The target was a CopG family transcriptional regulator from Myxococcota.

Target sequence: MAKFKIKPPKSLRGRLKDVAKQHDFGSESALVEHFVTRGLKVYGAPEDAPLGDQVEHVVEDQGYSSADELIEHLLLRGLRAYEEAEDDPAKLEERLRGLGYID

Starting binder, a 67-residue minibinder: MLSEKERKEAIEKLSEKDKEIYAEAEALIKKGDREGSLKYRKATAGEISKEARQIVYDYFDENFFNQ

In silico complex, binder last:
Amino acid sequence: MAKFKIKPPKSLRGRLKDVAKQHDFGSESALVEHFVTRGLKVYGAPEDAPLGDQVEHVVEDQGYSSADELIEHLLLRGLRAYEEAEDDPAKLEERLRGLGYID
Amino acid sequence: MLSEKERKEAIEKLSEKDKEIYAEAEALIKKGDREGSLKYRKATAGEISKEARQIVYDYFDENFFNQ
């Protein structure tokens, strides 16, 4: 079974790299997977299903035009949450929890 | 989430058709009609640009998930 691969838009790669470095995610790819998998939980995607199946479920359920558009949206949401916290740890924690990135 | 400034700038770049569809989508979201908003964006997906769809997705989430 082929592993589902997330292809981030090229325009976001610099921001993804910067956030991954600033917040110790280890790599751009690790941050991307974090944003997509945790972001999908908000829509009630089945957590035990393969990632590609989760994406397609949300595309259909939430009316996204394609998997690529959903992925781009989820990456933007995660990036903005980190970038807009303005060094306020309480605001960052609250926003991340509301978006499903932390428990 | 787009800032209010970023959203306004993105909307200004849209065609007149995209602006009209976006305005209706925004109105449904503002009055709290979650089901109607999803129905409308599914119905208009083939008629609206990707750029406008992304603004709708962002505004929807801001109003229904990021309180």
């Amino acid at each position: 079974m082929a592993k589902f691969k997330i292809k981030p838009p090229k325009s976001l790669r610099g921001r993804l790299k910067d956030v991954a470095k600033q917040h110790d995610f280890g790599s751009e790819s690790a941050l991307v997977e974090h944003f997509v998998t945790r972001g999908l939980k908000v829509y009630g995607a089945p957590e035990d299903a393969p990632l590609g199946d989760q994406v397609e479920h949300v595309v259909e359920d939430q009316g996204y035009s394609s998997a690529d558009e959903l992925i781009e949206h989820l990456l933007l949401r995660g990036l903005r949450a980190y970038e807009e916290a303005e060094d306020d740890p309480a605001k960052l924690e609250e926003r991340l929890r509301g978006l499903g990135y932390i428990d | 989430m787009l800032s209010e400034k970023e959203r306004k700038e993105a909307i200004e770049k849209l065609s007149e058709k995209d602006k009209e569809i976006y305005a209706e989508a925004e109105a449904l979201i503002k009055k709290g009609d979650r089901e109607g908003s999803l129905k409308y964006r599914k119905a208009t997906a083939g008629e609206i640009s990707k750029e406008a769809r992304q603004i709708v997705y962002d505004y929807f989430d801001e109003n229904f998930f990021n309180q």

All structures and binding outcomes here were predicted by computation, and none was measured.

The first mutant was Q54->K + D58->S, both in the binder's helix 4. Q54 had only grazed target E69, E72 and H73, while D58 had formed a salt bridge with target R80. The predicted affinity, set against the starting binder, came out behind. No reliable bound pose emerged, and the cost could not be assigned to either the added lysine or the missing aspartate. The starting binder remained the working design.

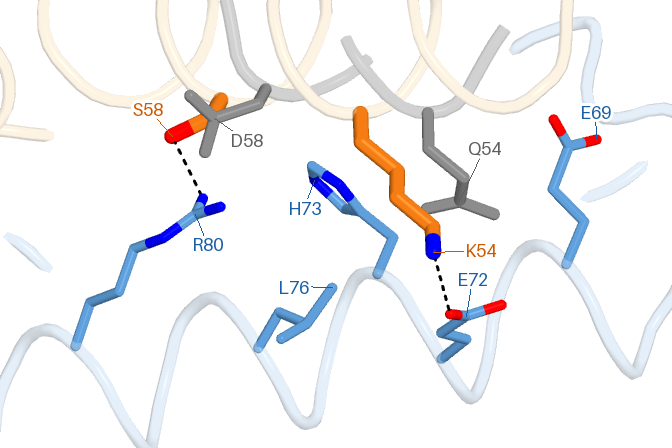
Q54->K + D58->S near target E69, E72, H73, L76 and R80, with old side chains in gray, new ones in orange and target residues in blue. Each close-up shows one of several predicted models, with close polar atoms joined by dashes; a bond that most other predictions lack is treated as absent in the text.

F60->I + D61->E also changed helix 4. Binder F60 had brushed target Q62, and binder D61 had hydrogen-bonded to target Y43 and H73 and formed a salt bridge with R77. All told, this mutant was predicted to bind more weakly, and it was dropped. Its placement on the target was uncertain. Glutamate keeps the charge but adds a methylene, which may have misaligned the polar contacts, although the loss of the ring at 60 could also have been responsible.

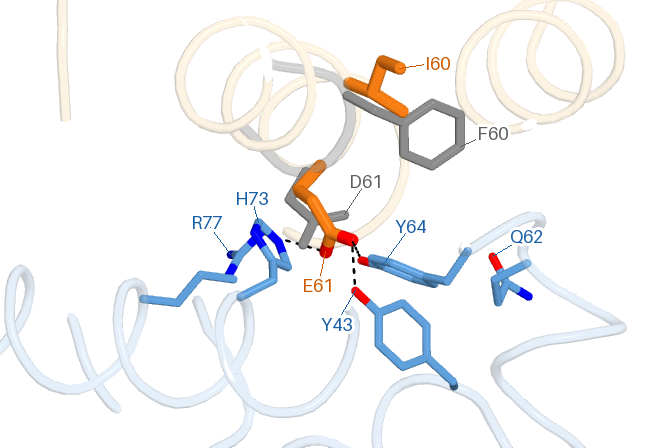
F60->I + D61->E beside target Y43, Q62, Y64, H73 and R77.

K42->Y replaced a lysine in binder helix 3 that had rested against target G63. On evaluation, the mutant was predicted to bind far more weakly than the working design. It had no trustworthy pose to inspect. One possibility was that a rigid ring could not fit where a flexible chain had lain along the target backbone. K42 stayed.

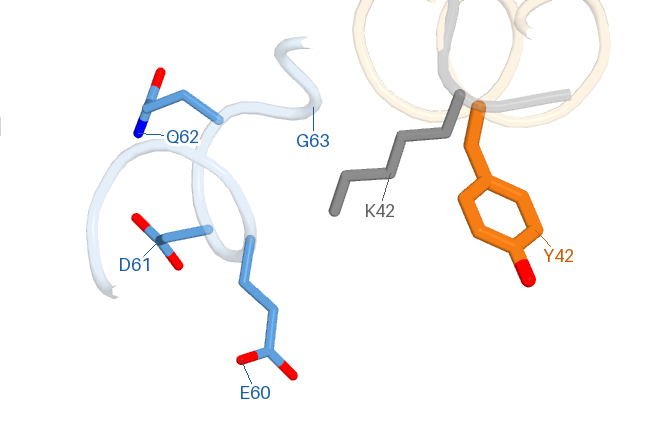
K42->Y laid onto the earlier design's pose, with target E60, D61, Q62 and G63.

Y57->F removed a hydroxyl from binder helix 4. The tyrosine had packed against target Y64 and H73 and hydrogen-bonded to E69 and the backbone of S65. The verdict was that predicted binding stayed about the same, so Y57 was retained. Phenylalanine gave up those hydrogen bonds but packed against target Y64, E69 and H73. Among other shifts, binder R53 gained a hydrogen bond to the target G63 backbone and binder Q54 to target H73, while binder L2 and D58 lost contact with target R80. The hydroxyl appeared dispensable, perhaps because its neighbors compensated.

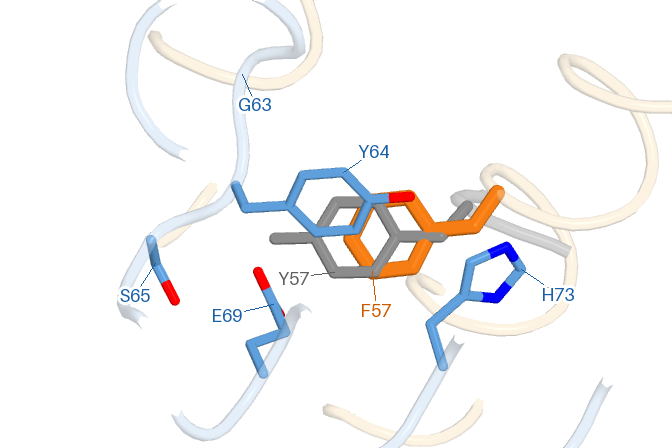
Y57->F among target G63, Y64, S65, E69 and H73.

R41->D reversed a charge in binder helix 3, where the arginine had hydrogen-bonded to the backbone of target Q62. Its computed affinity came out far behind that of the working design, and it was rejected. The complex could not be modelled with confidence. Aspartate is much shorter and cannot donate a side-chain hydrogen bond to a backbone carbonyl, which may have explained the loss.

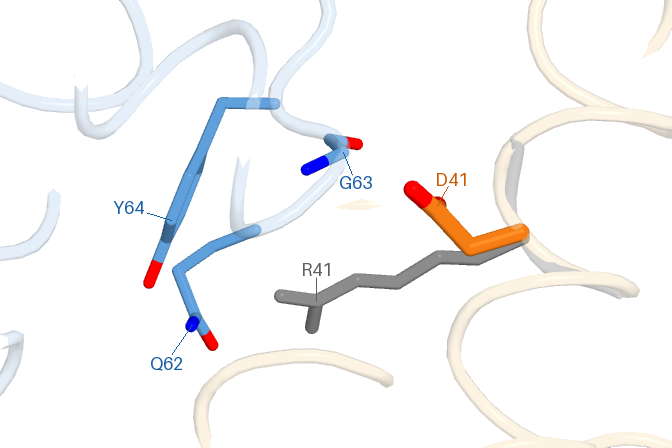
R41->D laid onto the earlier design's pose, with target Q62, G63 and Y64.

Y57->L put an aliphatic side chain in place of the binder tyrosine that had lain against target Y64 and H73 and bonded to S65 and E69. Overall, the mutant was expected to bind more weakly, and it was not kept. No dependable pose was found. Since phenylalanine had been tolerated, the likely requirement here was the shape and reach of an aromatic ring, which hydrophobicity alone did not replace.

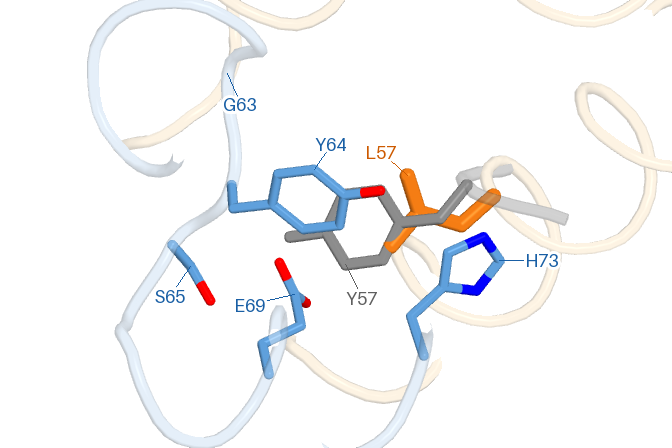
Y57->L with target G63, Y64, S65, E69 and H73.

M1->P altered the binder's N-terminal loop, where methionine had made glancing contact with target R80, E84 and L99. When evaluated, it was predicted to bind about as strongly as the working design, which kept M1. Proline still skimmed target R80 and E84. Exchanging one marginal contact for another apparently mattered little in this setting.

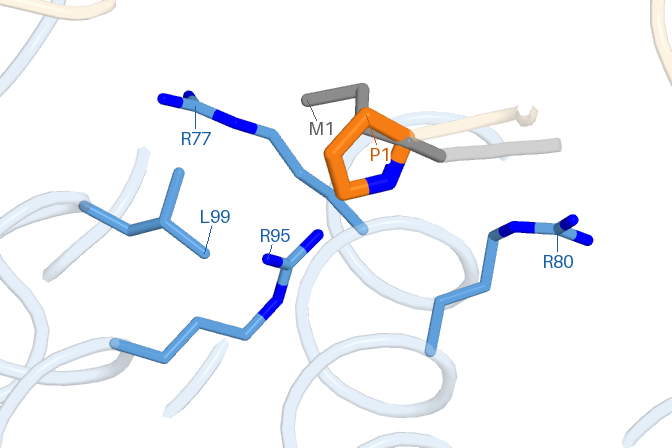
M1->P near target R77, R80, R95 and L99.

D61->K reversed the charge of the helix 4 aspartate that had linked the binder to target Y43, H73 and R77. The result was far worse predicted binding, and the aspartate stayed. The mutant had no convincing bound arrangement. Lysine would have brought a positive charge toward target R77 and removed a hydrogen-bond acceptor. Together with the earlier glutamate mutant, this suggested a site sensitive to charge and possibly to length.

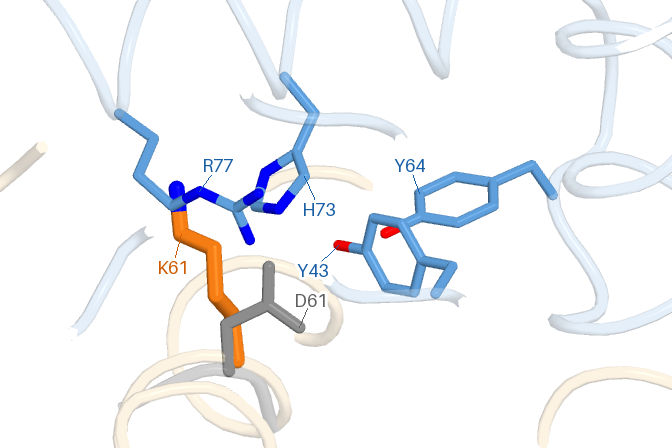
D61->K laid onto the earlier design's pose, with target Y43, Y64, H73 and R77.

F65->Y added a hydroxyl to a ring at the end of binder helix 4 that had packed against target V42 and Y43. Set against the working design, its predicted affinity came out ahead. The tyrosine packed against target Y43 and Q62 and hydrogen-bonded to Q62. The gain probably came from reaching a polar partner while preserving aromatic packing. F65->Y entered the working design.

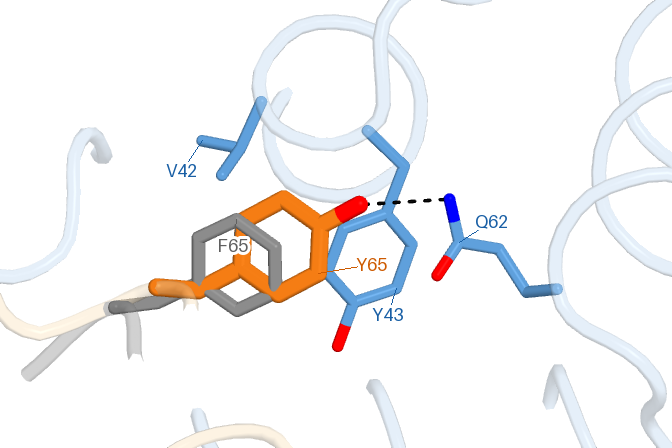
F65->Y beside target V42, Y43 and Q62.

R41->S placed a small, neutral residue where the binder's arginine had bonded to the target Q62 backbone. All told, the mutant was predicted to bind far more weakly, and it was discarded. Its pose was unresolved. Serine can donate a hydrogen bond but probably could not span the distance, and its failure suggested that negative charge had not been the only problem with aspartate.

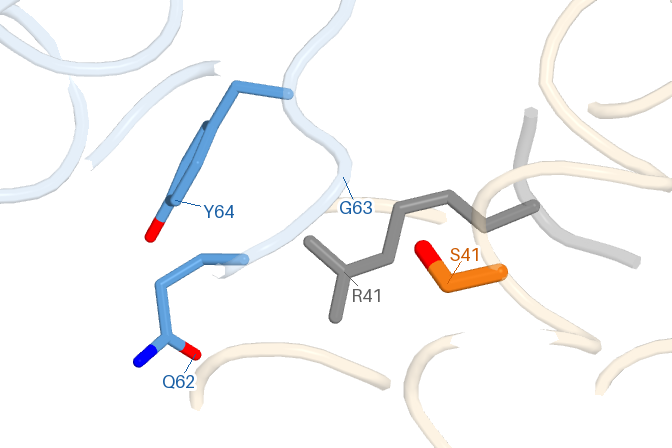
R41->S with target Q62, G63 and Y64.

A45->Q + Q54->L changed binder helices 3 and 4 together. A45 had scarcely reached target S65, and Q54, in the current working design, had only brushed target E72 and L76. On evaluation, this binder was predicted to bind far more strongly, and both substitutions were carried forward.

Q45 hydrogen-bonded to the backbone of target G63, and L54 packed against target H73 and L76. Binder K50 and Y57 also gained packing against target E69, and binder E6 no longer sat near the like charge of target E84. Glutamine plausibly supplied reach that alanine lacked, while leucine offered a nonpolar surface to the target helix. Neither was tested alone, so the credit could not be divided.

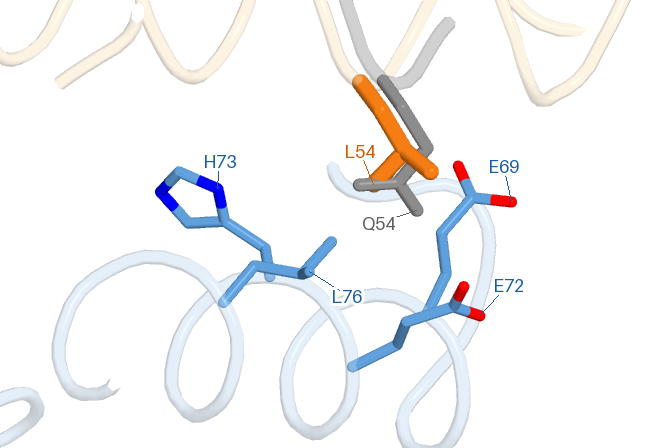
Q54->L with target E69, E72, H73 and L76.

R41->I introduced a branched hydrophobic residue in place of the binder arginine, which by now packed against target G63 as well as bonding to the Q62 backbone. The verdict was far worse predicted binding, and R41 was kept. There was no credible pose, but nonpolar bulk seemed unable to stand in for a long hydrogen-bond donor.

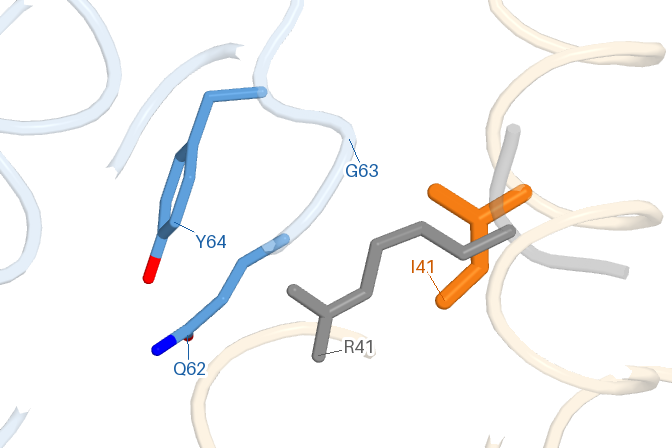
R41->I beside target Q62, G63 and Y64.

F60->K replaced the ring in binder helix 4 that had lightly touched target Q62. Its modelled affinity came out behind that of the working design, and it was set aside. The lysine hydrogen-bonded to target Q62 and Y64 and packed against Y64. Binder L38 gained contact with target D61, and binder E6 paired with target R80 while again approaching E84. However, binder R41 lost its packing against target G63, Q45 lost its backbone hydrogen bond there, and binder D58 lost its salt bridge to target R80. The new contacts apparently did not repay the disturbance to existing ones.

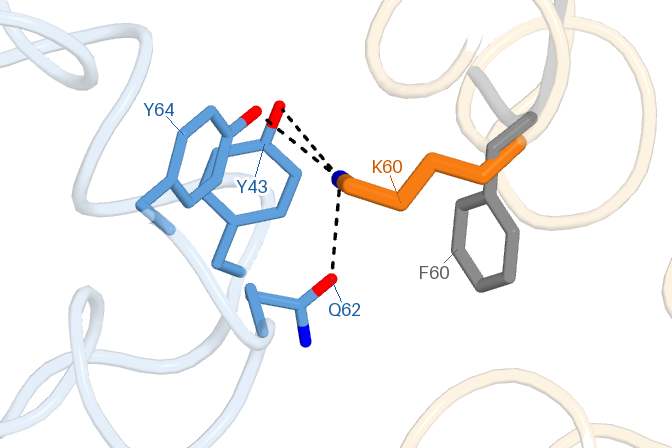
F60->K near target Y43, Q62 and Y64.

M1->P was tried again, on a working design in which binder M1 now packed against target R77. Overall, the mutant was predicted to bind more strongly, and it became the working design. Proline only grazed target R80, so the contacts did not explain the gain. The same substitution had been neutral earlier, which suggested that its effect depended on the rest of the sequence.

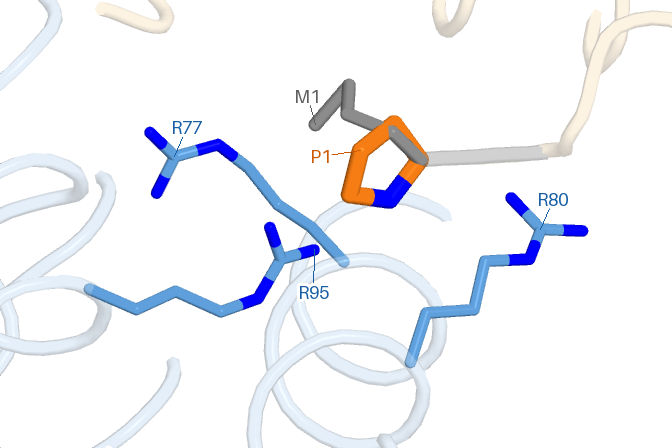
M1->P with target R77, R80 and R95.

R41->T put a short, branched, polar residue where the binder's arginine had engaged the target Q62 backbone and G63. Once evaluated, it was expected to bind far more weakly than the working design, and it was dropped. It could not be placed reliably on the target. Like aspartate, serine and isoleucine, threonine lacks both the length and the guanidinium group of arginine, and either could have been the missing feature.

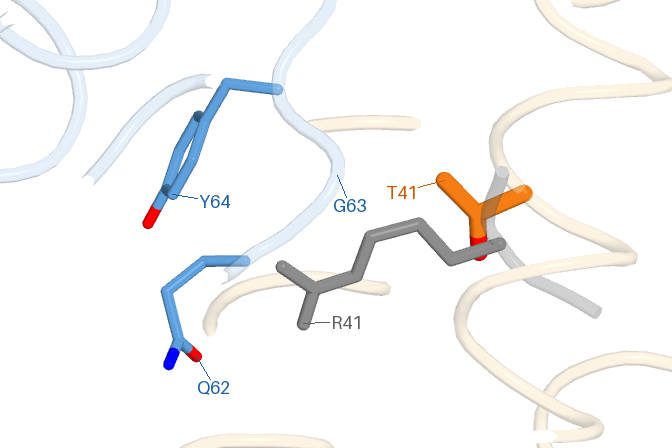
R41->T near target Q62, G63 and Y64.

R34->Y changed a residue in binder helix 3 that had made only faint contact with target Q62. The outcome was worse predicted binding, so R34 stayed. The tyrosine hydrogen-bonded to target Q62, and binder Y65 gained packing against the same residue. Meanwhile, binder R41 and K50 lost their packing against target G63 and E69, respectively, and binder N66 lost a hydrogen bond to target R77. As at position 60, a new bond to Q62 may have come at the expense of the wider fit.

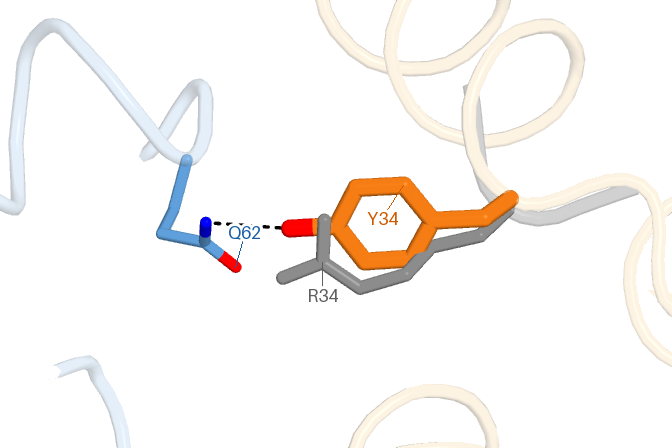
R34->Y beside target Q62.

K50->Y + L54->I changed adjacent turns of binder helix 4. K50 had packed against target E69 and formed a salt bridge with E72, and L54 had sat against target H73 and L76. The predicted affinity came out far behind that of the working design, and neither substitution was kept. Y50 still lay against target E69 but offered E72 only a neutral hydrogen bond, while I54 made no consistent contact with the target. Packing shifted elsewhere too, with gains at binder Q45, D61 and Y65 and losses at L2, R53 and N66. The lost charge pair and the different branching of isoleucine were both plausible causes, and this mutant did not separate them.

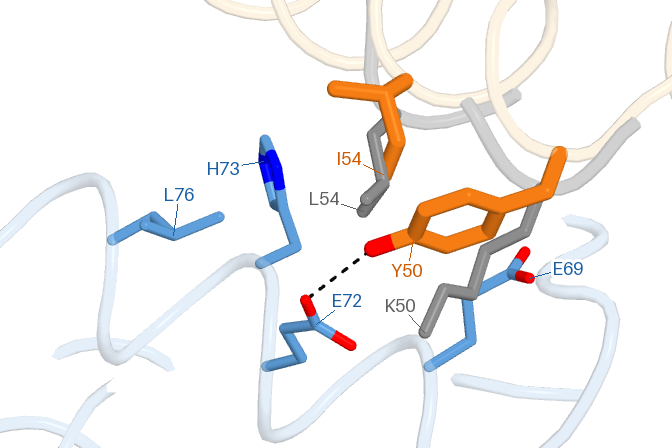
K50->Y + L54->I with target E69, E72, H73 and L76.

The best design overall carried M1->P + A45->Q + Q54->L + F65->Y. It was predicted to bind far better than the starting binder, and its interface was modelled with confidence.

Final sequence: PLSEKERKEAIEKLSEKDKEIYAEAEALIKKGDREGSLKYRKATQGEISKEARLIVYDYFDENFYNQ

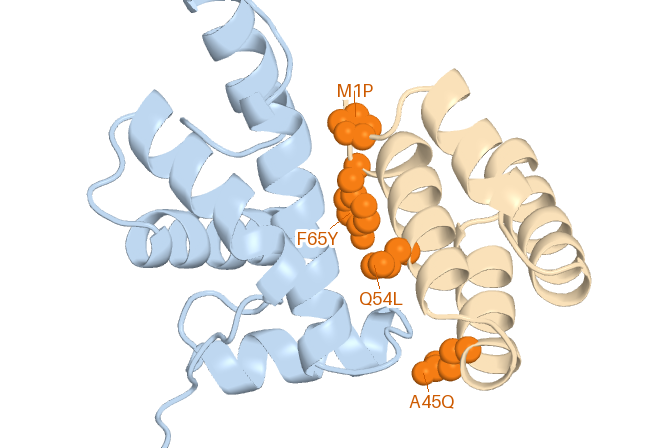
The whole final complex, with the target in pale blue, the binder in pale orange and the side chains that differ from the start as orange spheres.

The predictions favored a binder that met the target backbone from D61 to G63 with long polar side chains from helix 3. Arginine at binder position 41 was the clearest requirement, since every replacement tried was far worse. Lysine at 42 was strongly preferred to tyrosine, and glutamine at 45 reached the same stretch of backbone, although its benefit was seen only together with leucine at 54.

Along binder helix 4, the favored design had lysine at 50 and arginine at 53 facing target E72 and E69, leucine at 54 against target H73 and L76, and an aromatic ring at 57 against target Y64 and H73. It also had aspartate at 61 for target Y43, H73 and R77, and tyrosine at 65 to pack against target V42 and Y43 while bonding to Q62. Binder R53 was never varied, and the salt bridge from binder D58 to target R80 was once lost without a net penalty, so the need for those residues was less certain. Proline at position 1 helped only in the later background.

The predictions argued against shorter side chains at binder position 41, tyrosine at 42, leucine at 57, a positive charge at 61, and tyrosine at 50 combined with isoleucine at 54. They also disfavored lysine at 60 and tyrosine at 34, where a new hydrogen bond to target Q62 came with the loss of established contacts elsewhere.